The nanobody in this study covered a mostly helical surface of a DUF1488 domain-containing protein from Burkholderiales. Acidic and hydrophobic side chains mingled there, bordered by a short strand and a loop. All structures and changes in binding came from computation, not experiment.

Target sequence: MSNPPFFHDASGSVRFSVMVGGHPVAASIRRETLLYRFHTSENADPLETFGLHVEEIDAAVLRRLACGSPAPVMLREYDLAVAS

Starting nanobody: QVQLQESGGGLVMTGGSLRLSCAVSGRTDDLYTVAWFRQAPGKEREFVSGMNLNHGFTYSADSVKDRFTISRDKTKNTVYLQMNSLKPEDTAVYYCAARGLTIGIRPESPNEYDYWGQGTQVTVSS

Modelled complex:
Amino acid sequence: MSNPPFFHDASGSVRFSVMVGGHPVAASIRRETLLYRFHTSENADPLETFGLHVEEIDAAVLRRLACGSPAPVMLREYDLAVAS
Amino acid sequence: QVQLQESGGGLVMTGGSLRLSCAVSGRTDDLYTVAWFRQAPGKEREFVSGMNLNHGFTYSADSVKDRFTISRDKTKNTVYLQMNSLKPEDTAVYYCAARGLTIGIRPESPNEYDYWGQGTQVTVSS
């Protein structure tokens, strides 16, 4: 059973899971990555930003796994390169 | 192959409530979103409410977000739309739609959805 997404203060990241073949795969994305990629204000709630862009974020995790990245997948700005 | 079947539509008075059901069957393990759309006569199909099956996030159009709630019964593979405080402007055919994970176009666009039900009529009278 996967945990719901949450903001982890110590790492400054949203931690979440992506279901792959019925199994949760752990992933994370830092607040600053959300801010940079999605052009949000510094006051924006990172969980709200995550929810607004969740499909792009989940797809980035799947691409990283397809390239052989191990879990947990820690997303970086260029992992969200669909916008380029 | 995914199949969707709506039920629960009907005639209701202004201020009343209805619960729509969408039974989802077939090959469902690749589905990412289930959503409700509606279409009134002479209008384009518009987004009502959707659910991210992976994270459980729900999304609703501003016009209905205080009145409509989307939910899921995983044991029955069924998605529900609870419609409260119904208004004549809610009169429409309501469609259930589903899609896999895609990138690009917003989840509110009907063009992003590959699977559609036949629709169920909701009529709200004065």

Residues are numbered sequentially along each chain, not by an antibody scheme. Each candidate was made from, and compared with, the best design so far, called the template.

## Candidate 1: positions 52 and 59

Editing asparagine 52 to threonine and tyrosine 59 to phenylalanine, both in CDR2, lowered computed binding. Both original residues had grazed the target's Val54, and Tyr59 also its Gly51. The candidate could not be placed reliably, leaving the responsible edit unknown.

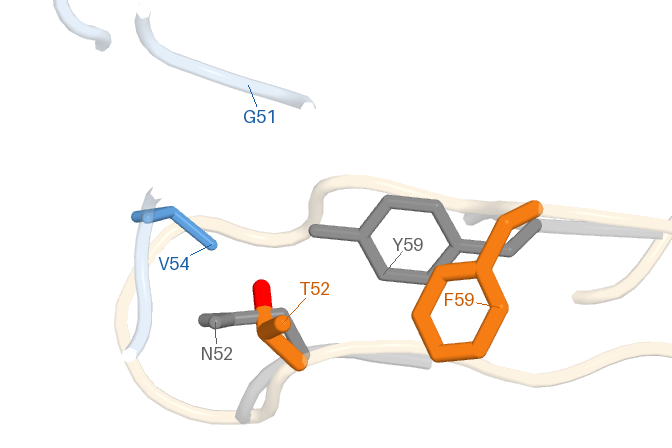
Tyrosine 59 to phenylalanine and asparagine 52 to threonine near target Gly51 and Val54, with old side chains gray, new ones orange and target residues blue. Dashes in these pictures mark polar contacts in a single prediction; the text goes by what most predictions agree on, which may be fewer bonds.

## Candidate 2: position 105

Changing isoleucine 105 to methionine in CDR3 was predicted to be tolerated, with binding about the same. Isoleucine had no stable contact, and methionine only brushed the target's Glu55. The template was unchanged.

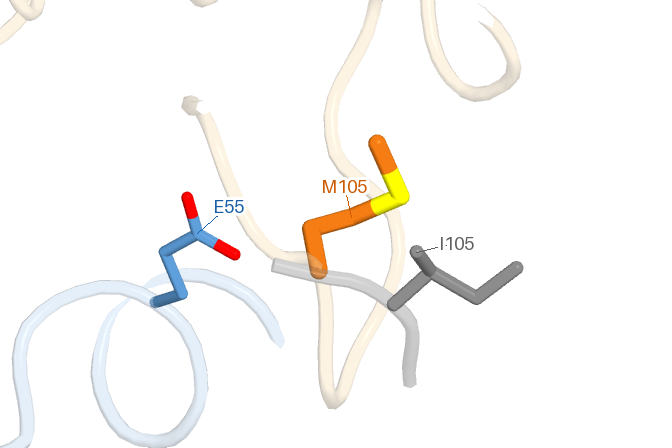
Isoleucine 105 to methionine near target Glu55, with the old binder laid onto the new pose.

## Candidate 3: position 32

The CDR1 edit tyrosine 32 to phenylalanine underperformed in silico. Tyr32 had rested against the target's Glu55 and Asp58, hydrogen bonding to the latter. No dependable pose emerged, but phenylalanine lacks only the hydroxyl, which suggested that this bond mattered.

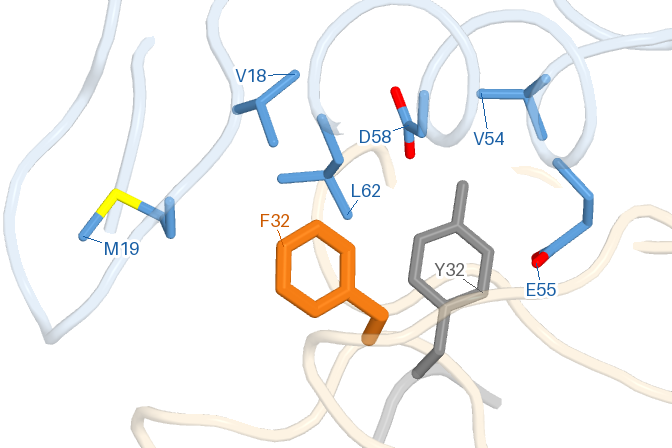
Tyrosine 32 to phenylalanine, with target Val54, Glu55 and Asp58.

## Candidate 4: position 54

Editing asparagine 54 to aspartate in CDR2 was predicted to be damaging. The binder's Asn54 had hydrogen bonded to the target's strand backbone at Ser17 and Met19. The new pose was uncertain, though a negative charge may have been unwelcome near the target's Asp58.

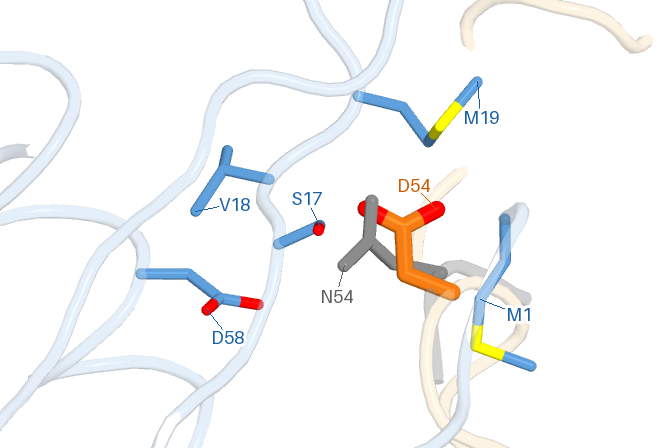
Asparagine 54 to aspartate, with target Ser17, Met19 and Asp58.

## Candidate 5: positions 101 and 111

With leucine 101 to phenylalanine and asparagine 111 to threonine in CDR3, computed binding went down. Leu101 had lain against the target's Asp58 and Leu62, while Asn111 had no lasting contact. Without a trustworthy pose, neither edit could be singled out.

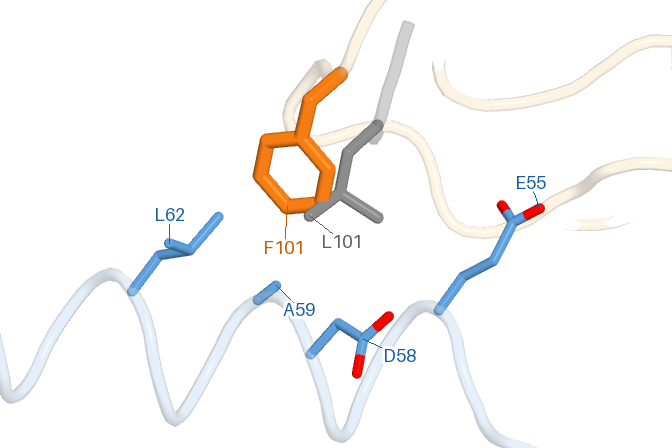
Leucine 101 to phenylalanine, with target Asp58 and Leu62.

## Candidate 6: position 107

The CDR3 edit proline 107 to arginine was predicted to be advantageous and was carried forward. Proline had only skimmed the target's Glu55, whereas arginine lightly touched Gly51, Leu52, Val54 and Glu55. The binder's Thr33 lost its hydrogen bond to Glu55. A long, positive side chain plausibly suited this acidic helix, although such faint contacts explained little.

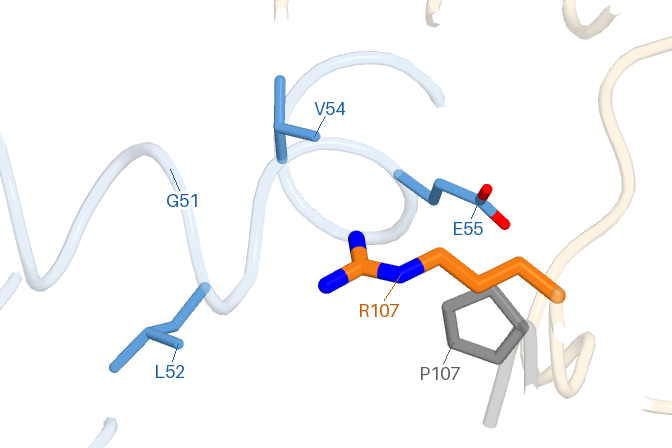
Proline 107 to arginine, with target Gly51, Leu52, Val54 and Glu55.

## Candidate 7: position 54

Changing asparagine 54 to tyrosine underperformed the new template in silico. Asparagine's bonds to the target's strand backbone gave way to a hydrogen bond with Ser17 and packing against Ser2, Val18 and Met19. Elsewhere, the binder's Thr33 and Arg107 gained hydrogen bonds. These contacts did not account for the decline.

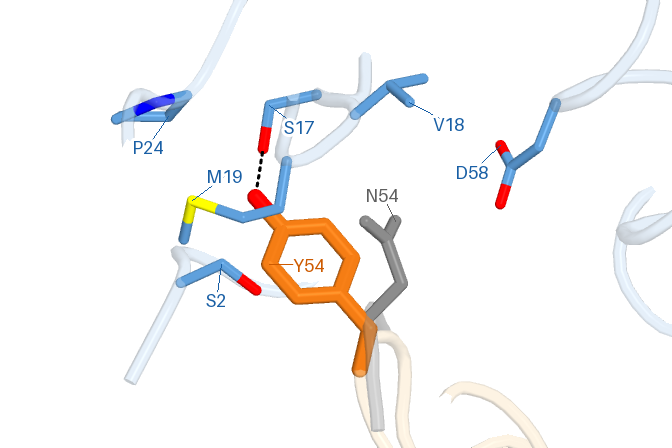
Asparagine 54 to tyrosine, with target Ser2, Ser17, Val18 and Met19.

## Candidate 8: positions 54 and 102

Computed binding went up with asparagine 54 to lysine and threonine 102 to serine in CDR3, and both entered the template. Lys54 gave up asparagine's grip on the strand, and position 102 made no consistent contact before or after.

The binder's Tyr32 gained a hydrogen bond to the backbone of the target's Val54, and Tyr59 and Arg107 to that of Gly51, while Phe57, Leu101 and Ile103 each lost a packing contact. Releasing the strand may have let the nanobody settle differently on the helix, but this candidate could not separate the two edits.

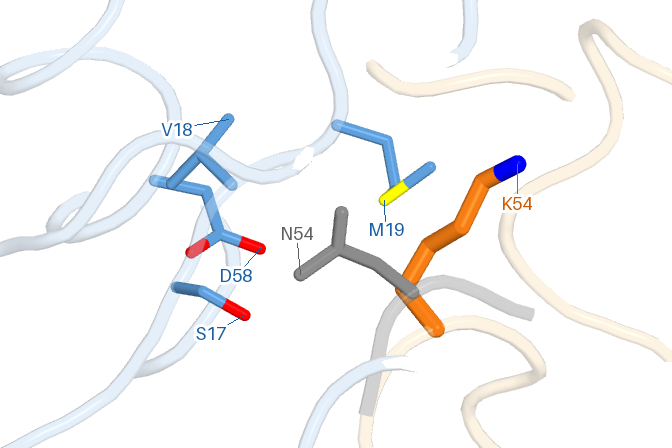
Asparagine 54 to lysine, with target Ser17, Val18 and Met19.

## Candidate 9: position 101

Editing leucine 101 to tyrosine outperformed the template in silico and was kept. Leucine had by then sat against the target's Glu55 and Ala59. Tyrosine reached Val18, Met19 and Leu62 and hydrogen bonded to the Met19 backbone. A ring with a polar tip seemed to suit hydrophobic side chains beside exposed backbone. The binder's Arg107 also gained contact with Glu55, while Tyr32 lost its contact there and its bond to Val54.

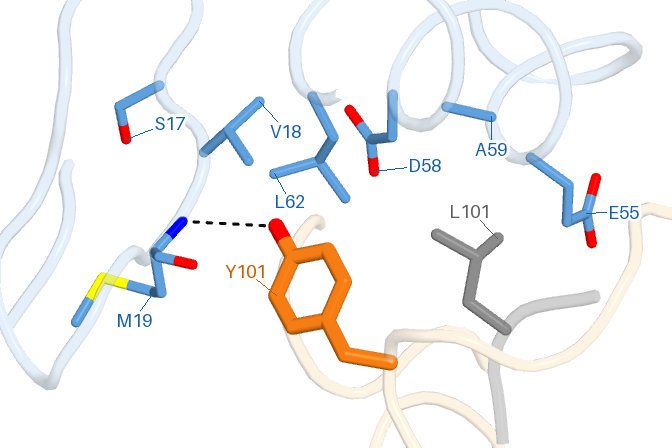
Leucine 101 to tyrosine, with target Val18, Met19 and Leu62.

## Candidate 10: positions 32 and 59

Together, tyrosine 32 to asparagine and tyrosine 59 to phenylalanine were predicted to be severely damaging. Tyr32 had hydrogen bonded to the target's Asp58, and Tyr59 to the Gly51 backbone. No reliable pose resulted. Asparagine probably lacked the reach, and phenylalanine has no hydroxyl, but their separate costs were unknown.

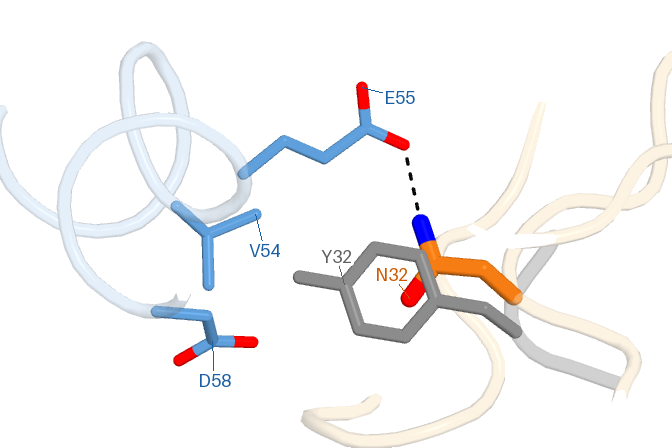
Tyrosine 32 to asparagine, with target Val54, Glu55 and Asp58.

## Candidate 11: position 99

Computed binding fell sharply with arginine 99 to asparagine in CDR3. Arg99 had formed a salt bridge with the target's Glu55 in the starting design, though it only grazed it in this template. Asparagine made no stable contact. The binder's Tyr101 left Val18 and Met19, and Tyr59 lost its packing against Gly51, despite gains by Tyr32 and Ile103. Arginine's charge and length may have steadied the wider interface.

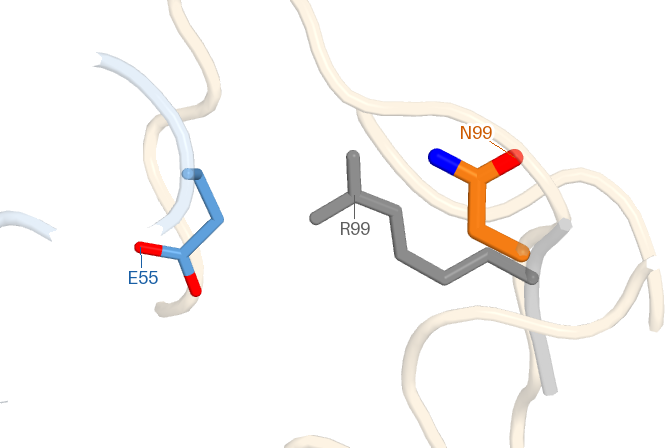
Arginine 99 to asparagine near target Glu55.

## Candidate 12: positions 33 and 101

The pairing of threonine 33 to alanine in CDR1 with tyrosine 101 to arginine underperformed badly in silico. Thr33 no longer held a target contact, whereas Tyr101 had bridged the target's strand and Leu62. Placing a charge on that hydrophobic patch was a plausible cause, but the pose was uncertain and Thr33 could have supported its own loop.

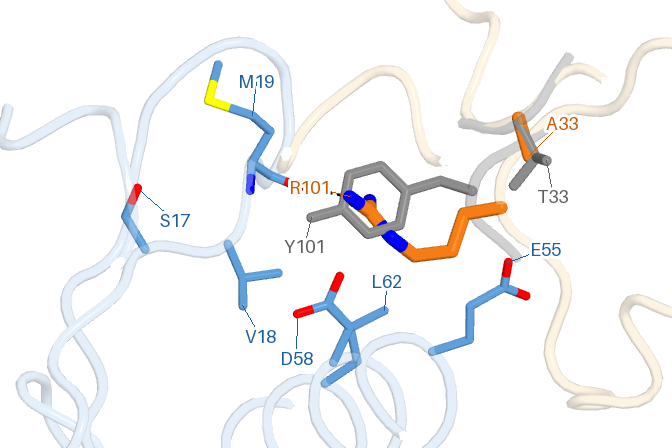
Tyrosine 101 to arginine and threonine 33 to alanine, with target Val18, Met19, Glu55 and Leu62.

## Candidate 13: positions 105 and 111

Combining isoleucine 105 to methionine with asparagine 111 to aspartate was predicted to be advantageous, and the pair joined the template. Ile105 had come to lie against the target's Glu55 and Glu56, and methionine kept only Glu56. Position 111 had no regular contact either way, so the contacts left the gain unexplained. Methionine alone had made little difference earlier, but on another template, so neither edit could take the credit.

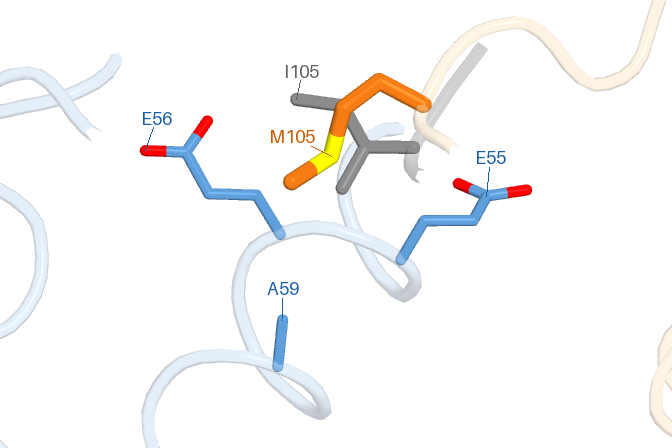
Isoleucine 105 to methionine, with target Glu55 and Glu56.

## Candidate 14: positions 54 and 59

With lysine 54 to asparagine and tyrosine 59 to arginine, computed binding dropped steeply. Lysine had merely brushed the target's Met19, and asparagine restored the bonds to the strand backbone. Arg59 traded tyrosine's hold on Gly51 for a bond to the Leu52 backbone and a salt bridge with Glu55. The pose shifted, and the binder's Arg99 and Arg107 lost those same interactions with Glu55 and Leu52, respectively. The new arginine may simply have competed with them.

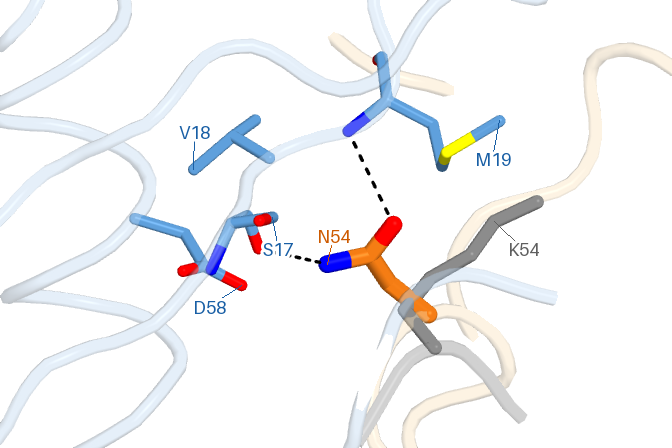
Lysine 54 to asparagine, with target Ser17, Val18 and Met19.

## Candidate 15: positions 54 and 108

Editing lysine 54 to asparagine alongside glutamate 108 to glycine in CDR3 was predicted to be highly damaging. Asn54 bonded to the target's Ser2, Ser17 and Met19 and touched Val18, while position 108 had no firm contact in either form. The binder's Tyr59 and Arg107 lost their backbone bonds to Gly51 and Leu52.

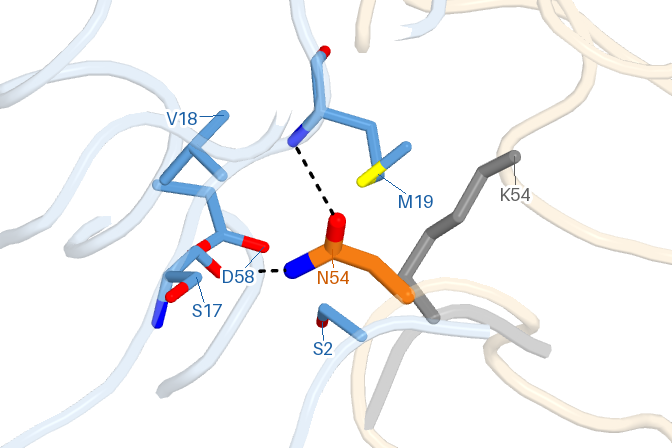
Lysine 54 to asparagine, with target Ser2, Ser17, Val18 and Met19.

## Candidate 16: position 54

On its own, lysine 54 to asparagine underperformed by a wide margin in silico. Asparagine again bonded to the target's strand, and Tyr59 and Arg107 again lost their bonds to the helix, although the binder's Tyr32, His55 and Phe57 gained packing. This edit was therefore enough for a loss like the previous two. Lysine apparently helped indirectly, perhaps by leaving the strand free or by bringing positive charge near an acidic surface.

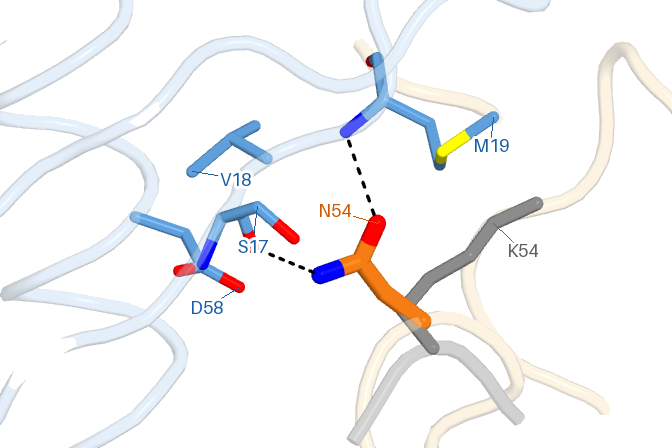
Lysine 54 to asparagine, with target Ser17, Met19 and Asp58.

## Candidate 17: position 104

Changing glycine 104 to serine in CDR3 sent computed binding far down. Glycine had only just reached the target's Glu55, and the candidate had no credible pose. The loop may have needed glycine's small size or backbone freedom.

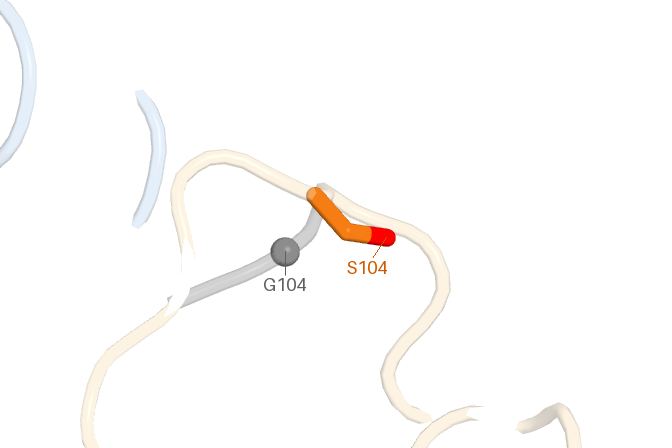
Glycine 104 to serine, with no target residue close enough to be drawn.

## What the target favored

The best design was candidate 13, carrying Lys54, Tyr101, Ser102, Met105, Arg107 and Asp111. Its predicted binding was far better than the starting design's, and its modelled interface was of moderate confidence.

Final nanobody: QVQLQESGGGLVMTGGSLRLSCAVSGRTDDLYTVAWFRQAPGKEREFVSGMNLKHGFTYSADSVKDRFTISRDKTKNTVYLQMNSLKPEDTAVYYCAARGYSIGMRRESPDEYDYWGQGTQVTVSS

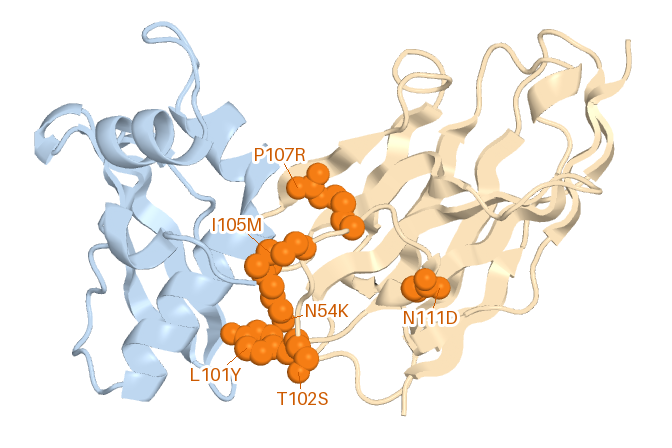
The final complex, with the target pale blue, the binder pale orange and side chains that differ from the start as orange spheres.

The predictions favored meeting the target's acidic helix with long positive side chains and hydrogen bond donors. The binder's Arg99 and Arg107 formed salt bridges with Glu55, while Tyr32 and His55 bonded to Asp58. Tyr59 and Arg107 held the backbone at Gly51 and Leu52.

Rings covered the hydrophobic parts. The binder's His55 lay against the target's Pro5, Phe16 and Val54, and Phe57 against Pro5 and Phe50, though neither position was varied. Tyrosine was preferred at 101, where only its Leu62 contact remained in the final model. Ile103 and Met105 lay along the acidic side chains.

The predictions argued against removing Tyr32's hydroxyl, shortening Arg99 or enlarging Gly104 and, on evidence from paired edits only, against replacing Tyr59 or putting arginine at 101. At binder position 54 they favored lysine over asparagine, aspartate or tyrosine, even though asparagine and tyrosine made more direct contacts.